# Design review: a nanobody against a bacterial SnoaL-like domain-containing protein

The starting design was a 123-residue nanobody modelled against a helical face and the neighbouring strands of a bacterial SnoaL-like domain-containing protein. All structures and outcomes described here came from computation, not from measurements of binding.

Target sequence: MEQSLNEILSAKNDMVKKGQIVEATEKFFAPNVRTIDFDGTVTNGKSEMLAKMQGFAGAIAAVNGITMHHTSLNGNISFAEFTFDFDMKDGSKIFWHEILRSVWENGKIVEEQYFKS

Starting nanobody: QVQLVESGGGVVQPGRSLRLSCAASGFIFSNDLMGWYRQAPGKQRELVASISTLDGSTNYADSVKGRFTISRDNSKNTMYLQMNSLKPEDTAVYYCARSRFNPRRRSLTPEYWGQGTQVTVSS

In silico complex, binder last:
Amino acid sequence: MEQSLNEILSAKNDMVKKGQIVEATEKFFAPNVRTIDFDGTVTNGKSEMLAKMQGFAGAIAAVNGITMHHTSLNGNISFAEFTFDFDMKDGSKIFWHEILRSVWENGKIVEEQYFKS
Amino acid sequence: QVQLVESGGGVVQPGRSLRLSCAASGFIFSNDLMGWYRQAPGKQRELVASISTLDGSTNYADSVKGRFTISRDNSKNTMYLQMNSLKPEDTAVYYCARSRFNPRRRSLTPEYWGQGTQVTVSS
């Protein structure tokens, strides 16, 4: 039975909302995914993104909140709006109002770009 | 100062196995990710496998999944890469690295590298 892309997007967003960022990356990214971060930095490959997410998850001291705001899907391109609120182990604080733009192929993300204010 | 020293490389026939070791010394970084990278002739350095210093979780490049296993022995401050069913495309210089996540830049940066150990898979 084939899931709709809307169902797949919802499943990914639920995992992100629960803080399951490594698991979401493993499940929804294509092996040859390309990501573009806030500063234009490109990461190529699912394994490189997984290592990045492992590092990020390991650096969190406390999850104060993950809020999902709005989402949209048009064709194979989605947008998801989140606020991430973390205390980090190095004493810094993350408070990001972030938009994730994802390009989907065959139920997997082949490109994702991140924006914050 | 952190030092990383790789060993275990060599020349082997396809289908054979090798075990790489990475001995680490210096400060302990609780937020670090340890990993194996490789660089084949004419290619950019790529991640092969990583292991979290926090919970021991592992990650593998698709090209090596099911064939390679990363592990750590904390008592010896040593990381290993067991490479089974080696193929000619696995030929590369293999590097171990310690990476640190920078929350402000949202980046994972390999900060310490070993000198590399050559693995050659040929008939």

Numbering is sequential along each chain and follows no antibody scheme.

Along the helix, the binder's Leu47 met target Ser47 and Glu48, and its Asn59 hydrogen-bonded to the Ser47 backbone. Binder Leu33, Ser50 and Ser57 gathered around target Gln54. From CDR3, Leu108 lay against target Ala51 and Lys52, and Phe101 covered Gly55, Phe56 and Ala59. The same loop reached the strands, placing Pro103 on target Met88 and Asp90, while Arg106 formed salt bridges with target Asp37 and Glu98.

Each design was made from, and compared with, the best one so far, called the reference.

## CDR3 on the helix, and the nearby loops

With L108D, predicted affinity decreased sharply. The leucine had rested against target Ala51 and Lys52, and the variant could not be placed reliably. A short, charged side chain probably suited the alanine methyl and the lysine's hydrocarbon stem poorly, despite the positive charge nearby.

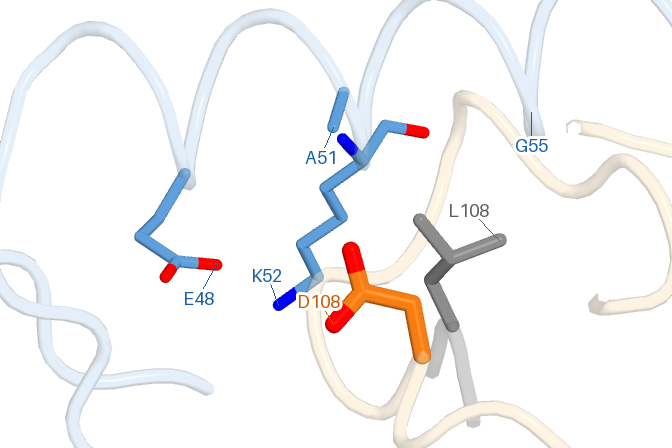
L108D laid onto the reference pose, with the old side chain gray, the new one orange, and target Glu48, Ala51, Lys52 and Gly55 blue. Each close-up shows one of several predicted models, with close polar atoms joined by dashes; only those that persist from model to model count as bonds in the text.

N31P+F101I was predicted to bind far more weakly. Binder Asn31 had touched target Lys89, and Phe101 had covered the helix around Gly55. No dependable complex emerged. Losing a flat ring over the glycine was a plausible cause, but the proline could also have distorted CDR1.

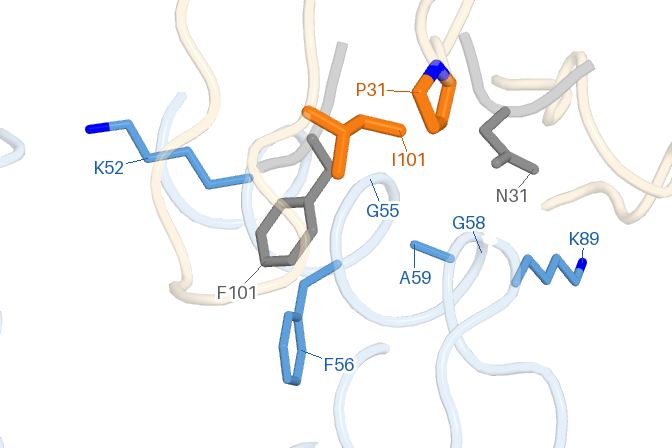
N31P+F101I with target Lys52, Gly55, Phe56, Gly58, Ala59 and Lys89.

T53S increased predicted affinity and became the reference. Neither threonine nor serine at this CDR2 position made a lasting contact with the target, so the contacts did not explain why removing a methyl group helped.

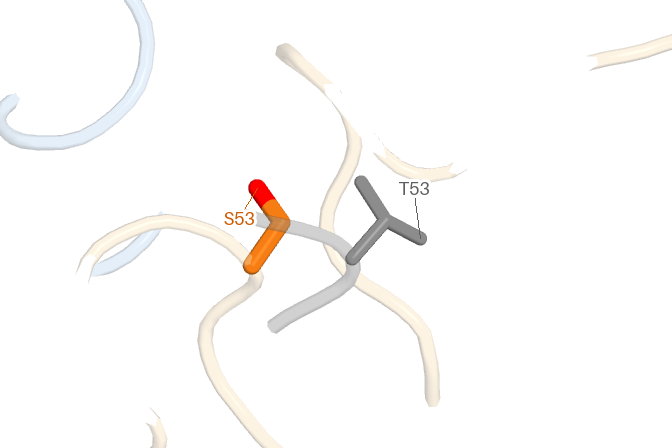
T53S, with no target residue near enough to be drawn.

## The strands and the rim of the interface

P103V+S107Q was predicted to bind more tightly, and both replacements were carried forward. In the reference, Pro103 touched target Met88, Asp90 and Ile94, of which valine kept only Met88. Ser107 had no steady partner, whereas the longer glutamine reached target Thr41. The binder's Arg106 also settled against Asp37, while its Phe101 left Ala59. The added reach toward the strands may have helped, but neither replacement was tested alone.

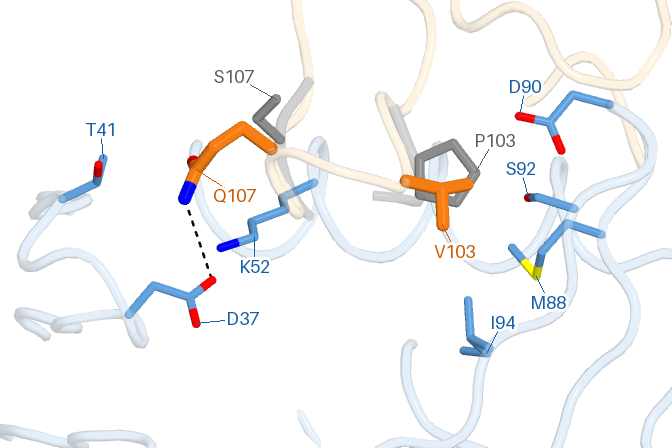
P103V+S107Q with target Asp37, Thr41, Lys52, Met88, Asp90 and Ile94.

For S30E+N31L+S57Y+V103Q, predicted affinity fell steeply. In CDR1, Glu30 lost the serine's hydrogen bond to target Lys89, which Leu31 only grazed. Tyr57 lay against target Val22 and Gln54 in place of a backbone hydrogen bond to Gln54. Gln103 left target Met88 for Ile94, Trp96 and a hydrogen bond to the Lys93 backbone. Binder Arg105 gained a salt bridge with target Asp39, but contacts with the helix at Ser47, Lys52 and Gly58 were lost. The new interactions apparently did not repay the losses, though no single replacement could be blamed.

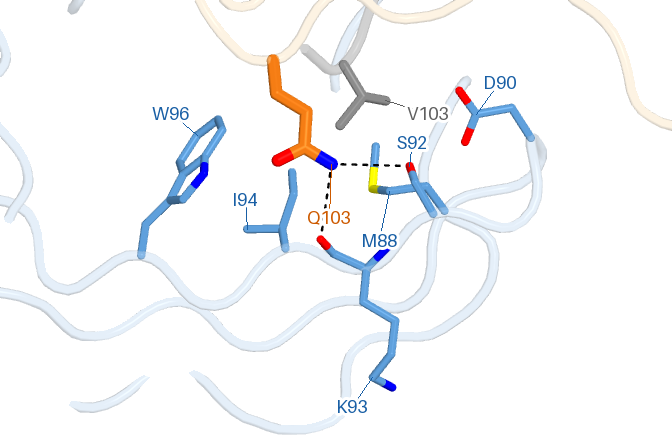
V103Q with target Met88, Asp90, Ser92, Lys93, Ile94 and Trp96.

F29I+D32Y+L54I+P110H raised predicted affinity, and this design became the reference. Of these binder positions, only 54 touched the target steadily: leucine had met Gly58, and isoleucine met both Ala57 and Gly58. Binder Ser52 came against target Gln54, and Gln107 gained a hydrogen bond to target Lys52 as the Arg106 backbone lost one. Binder Leu33 moved off Ala51. A better fit of isoleucine over two small helix residues was one possible reason, and indirect effects of the other replacements on loop shape were another.

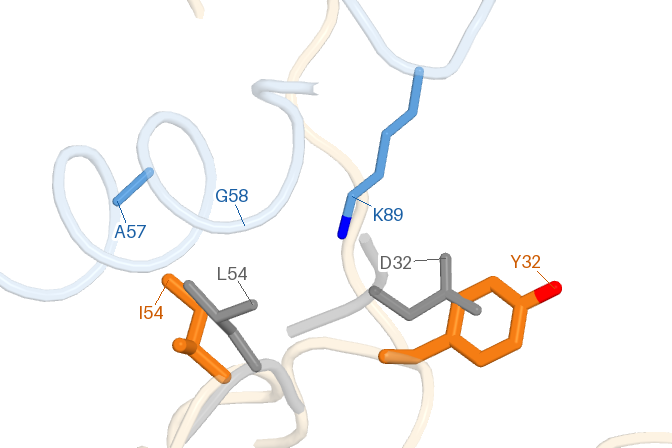
D32Y+L54I with target Ala57, Gly58 and Lys89.

## The patch around target Gly55

I51E+S57T+F101P+R106I was predicted to bind much more weakly, and no trustworthy placement was found. In the reference, Phe101 contacted target Lys52, Gly55, Phe56 and Trp96, while Arg106 paired with the acidic Asp37 and Glu98 and lay against Phe38 and Trp96. Proline could not supply the aromatic face, nor isoleucine the charge. These seemed likelier causes than the changes at binder Ile51, which only brushed target Gln54, or Ser57, which bonded to it through the backbone, but the effects were not separated.

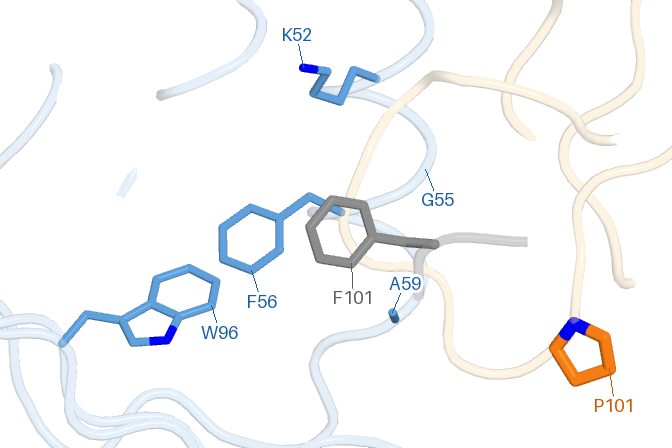
F101P laid onto the reference pose, with target Lys52, Gly55, Phe56, Ala59 and Trp96.

Predicted affinity decreased with S52D+N59I+F101W+V103S. Asp52 stayed against target Gln54, as serine had. Ile59 touched target Leu50, Ala51 and Gln54 but could not replace the asparagine's hydrogen bond to the Ser47 backbone. The larger Trp101 exchanged target Trp96 for Ala59, and the small, polar Ser103 only skimmed Met88 and Ile94, where valine had made firm contact. Binder Asp62 gained a salt bridge with target Lys46 but also approached the like-charged Glu26. The cost may have been spread over several of these shifts.

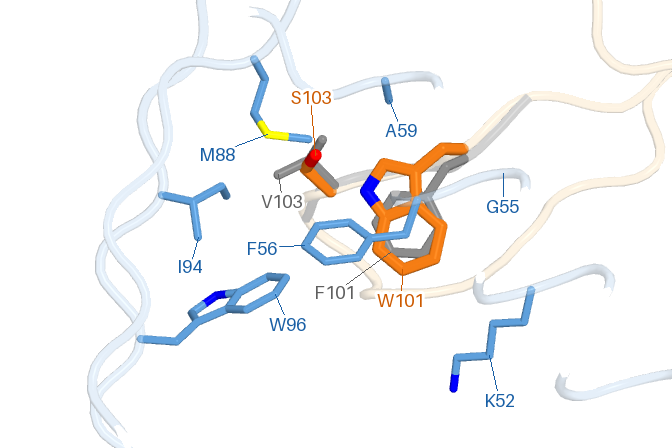
F101W+V103S with target Lys52, Gly55, Phe56, Ala59, Met88, Ile94 and Trp96.

F101Y left predicted affinity essentially unchanged and was not kept. Tyrosine met the same target residues as phenylalanine: Lys52, Gly55, Phe56 and Trp96. This suggested that the shared ring did the work, covering helix surface left open by glycine's lack of a side chain.

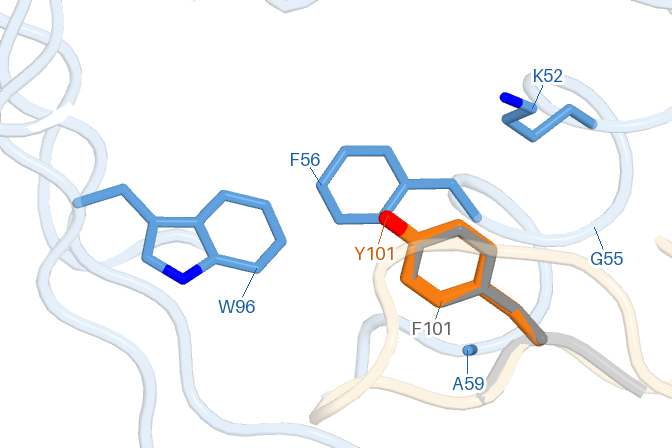
F101Y with target Lys52, Gly55, Phe56, Ala59 and Trp96.

## Around target Gln54

S57T was predicted to bind about as tightly as the reference, which stayed in place. The hydrogen bond to target Gln54 persisted, as might be expected of a bond made by the binder's backbone.

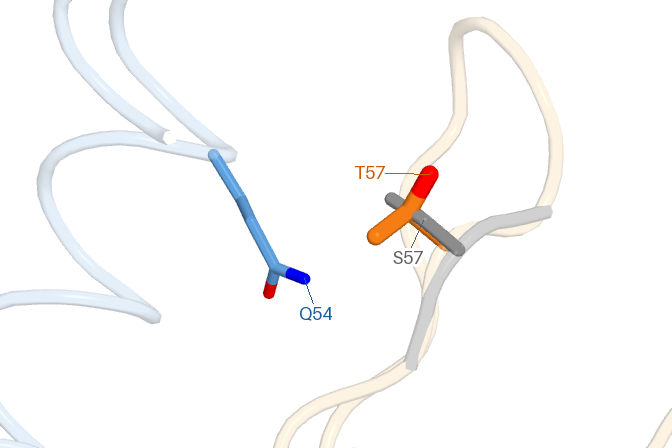
S57T beside target Gln54.

L33I+S50Y caused a large decrease in predicted affinity. Binder residue 33 shifted from target Gln54 to Gly55. Tyr50 gave up the serine's hydrogen bond to Gln54, instead bonding to the backbone of target Leu50 and pressing against Leu50, Ala51 and Gln54. Binder Ser57 switched from a backbone to a side-chain bond with Gln54, and Asn59 lost its hold on target Ser47. The bulky tyrosine may have displaced its neighbours, although L33I could have contributed.

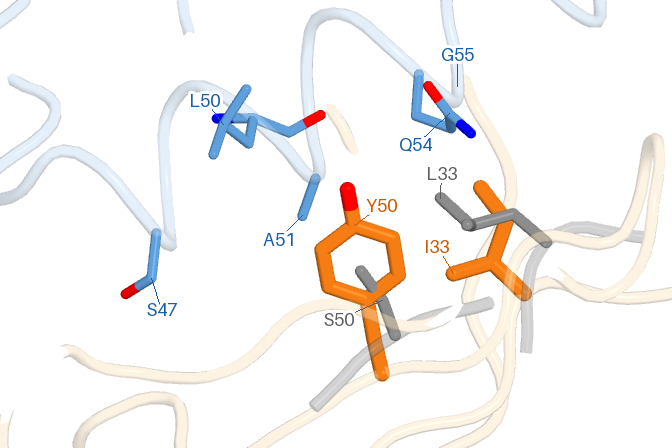
L33I+S50Y with target Ser47, Leu50, Ala51, Gln54 and Gly55.

T58L made no appreciable difference to predicted affinity and was set aside. Both side chains at this CDR2 position had only marginal contact with target Gln54. Binder Gln107 lost a hydrogen bond it had made to target Asp37, suggesting that this bond was dispensable.

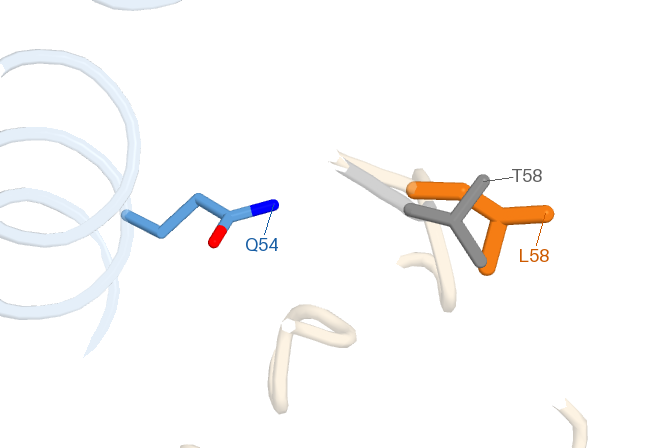
T58L beside target Gln54.

With N59Q, predicted affinity held level, and the reference was retained. The longer amide preserved the hydrogen bond to the target's Ser47 backbone and the contacts with Ser47 and Leu50. Binder Asp62 reached target Pro31, while the backbone bond from binder Ser57 to Gln54 disappeared at no evident net cost.

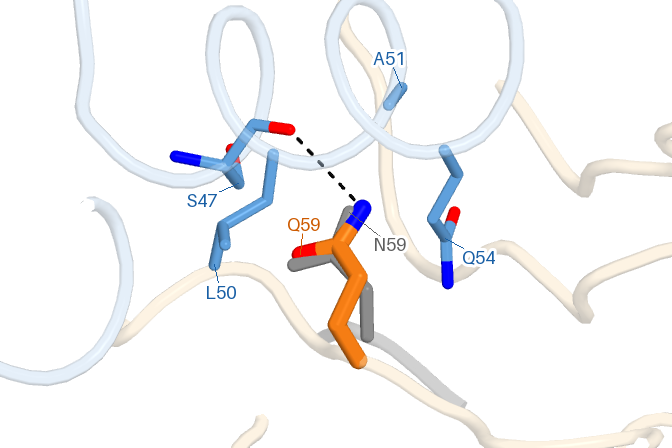
N59Q with target Ser47, Leu50, Ala51 and Gln54.

Far weaker binding was predicted for L33E+S53I+I54L+Q107G. Glu33 met target Gly55 instead of Gln54, and binder Ser50 and Ser57 both lost their hydrogen bonds to Gln54. Gly107 gave up the glutamine's bonds to target Asp37 and Lys52 and its contact with Thr41. Ile53 found no steady partner, while Leu54 kept both target Ala57 and Gly58, so that contact did not require isoleucine. The changes at binder positions 33 and 107 were the likeliest causes, though neither was isolated.

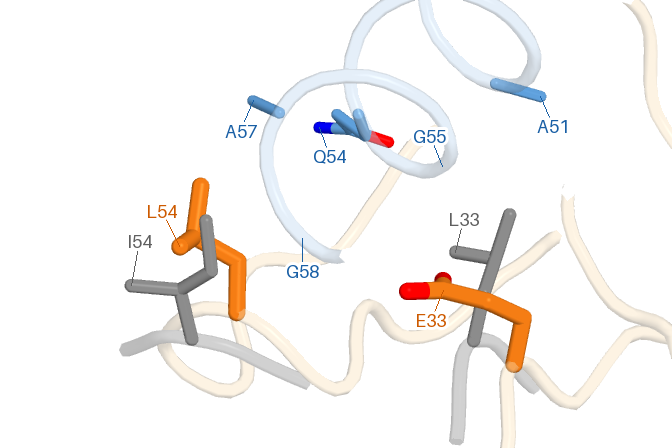
L33E+I54L with target Ala51, Gln54, Gly55, Ala57 and Gly58.

## The helix from target Ser47 to Gly58

F101T+L108K lowered predicted affinity greatly and left the binding arrangement uncertain. Two hydrophobic CDR3 side chains that had covered target Ala51, Lys52, Gly55 and Phe56 became a small polar residue and a charged one. Lost nonpolar contact probably mattered, and the new lysine may also have been repelled by target Lys52.

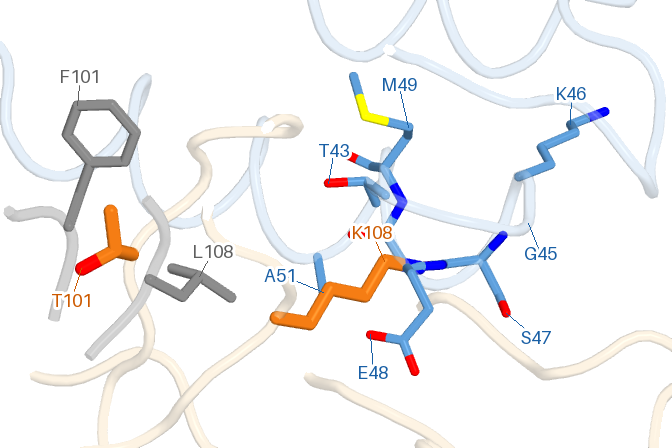
F101T+L108K laid onto the reference pose, with target Thr43, Lys46, Ser47, Glu48, Met49 and Ala51.

I54E+N59R was predicted to bind more weakly. Glu54 kept target Gly58 but lost Ala57. Arg59 turned toward target Val22 and Gln54, abandoning Leu50 and the Ser47 backbone. Binder Asp62 and Lys65 gained salt bridges with target Lys46 and Glu26, respectively, although Asp62 also came close to Glu26. Together with the isoleucine and glutamine variants, this was consistent with a preference for an amide at binder position 59, without proving it.

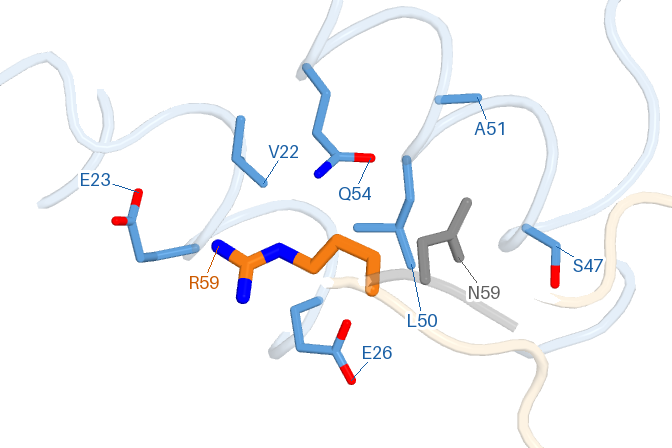
N59R with target Val22, Glu23, Glu26, Ser47, Leu50, Ala51 and Gln54.

Predicted affinity stayed about the same with I51S, which was not adopted. Isoleucine and serine alike only brushed target Gln54, so this CDR2 side chain appeared to contribute little to the interface.

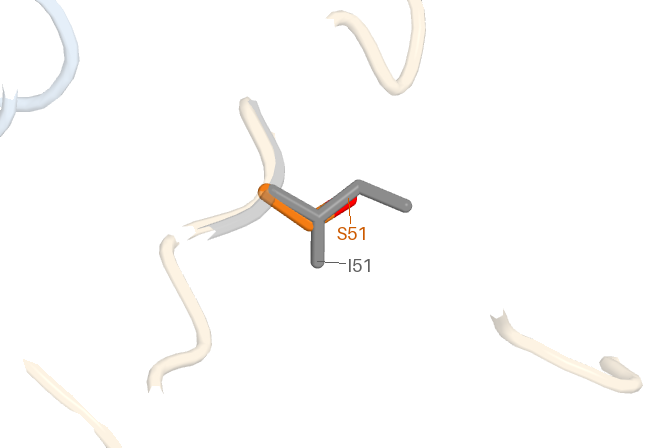
I51S, with no target residue close enough to be shown.

L108F brought a steep decrease in predicted affinity. Leucine had fitted against target Ala51 and Lys52, whereas the phenylalanine variant gave no reliable complex. Since aspartate had also been costly on its own, the site seemed to need both nonpolar character and a suitable size and shape.

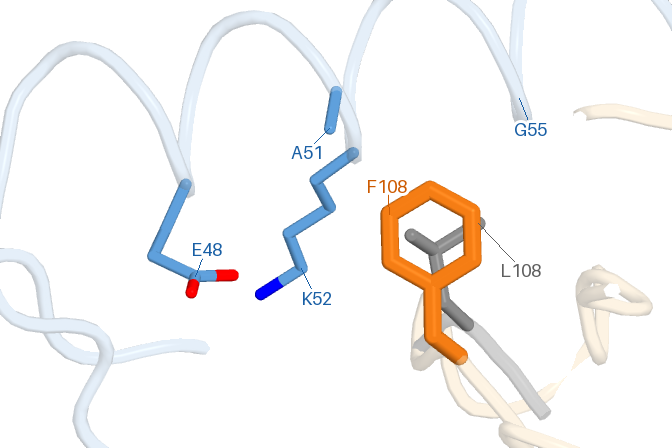
L108F with target Glu48, Ala51, Lys52 and Gly55.

## The interface as a whole

The best design was the reference established by F29I+D32Y+L54I+P110H, which also carried T53S and P103V+S107Q. It was predicted to bind far more tightly than the starting nanobody, and its interface was modelled with confidence.

Final sequence: QVQLVESGGGVVQPGRSLRLSCAASGFIISNYLMGWYRQAPGKQRELVASISSIDGSTNYADSVKGRFTISRDNSKNTMYLQMNSLKPEDTAVYYCARSRFNVRRRQLTHEYWGQGTQVTVSS

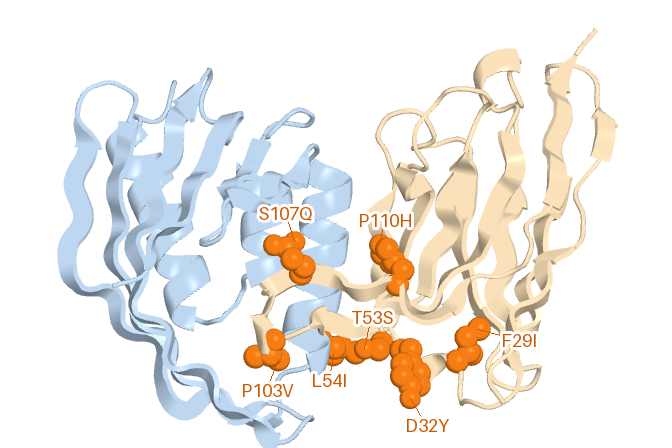
The whole final complex, with the target pale blue, the binder pale orange and the side chains that differ from the start as orange spheres.

The predictions favored a binder whose CDR3 spanned the helix and the strands. The clearest evidence, from single replacements, supported leucine at binder position 108 against target Ala51 and Lys52, and either phenylalanine or tyrosine at 101 over Gly55, Phe56 and Trp96. On the strands, the favored design had Arg106 paired with target Asp37 and Glu98, a compact hydrophobic Val103 on Met88 and Ile94, and a polar Gln107 reaching Thr41. Those three preferences rested on contacts and combined replacements.

Along the helix, the predictions favored binder Leu33 and a small hydrogen-bonding Ser50 beside target Gln54, an aliphatic side chain at binder position 54 over Ala57 and Gly58, and asparagine or glutamine at 59 for the target's Ser47 backbone. Framework Leu47 contacted target Ser47 and Glu48 but was never varied. I51S, S57T and T58L were each tolerated without benefit.

The predictions disfavored charge or an aromatic ring at binder position 108. They also went against designs that removed the ring at 101 or the charge at 106, or that brought bulky or acidic side chains around target Gln54, even when new contacts formed elsewhere.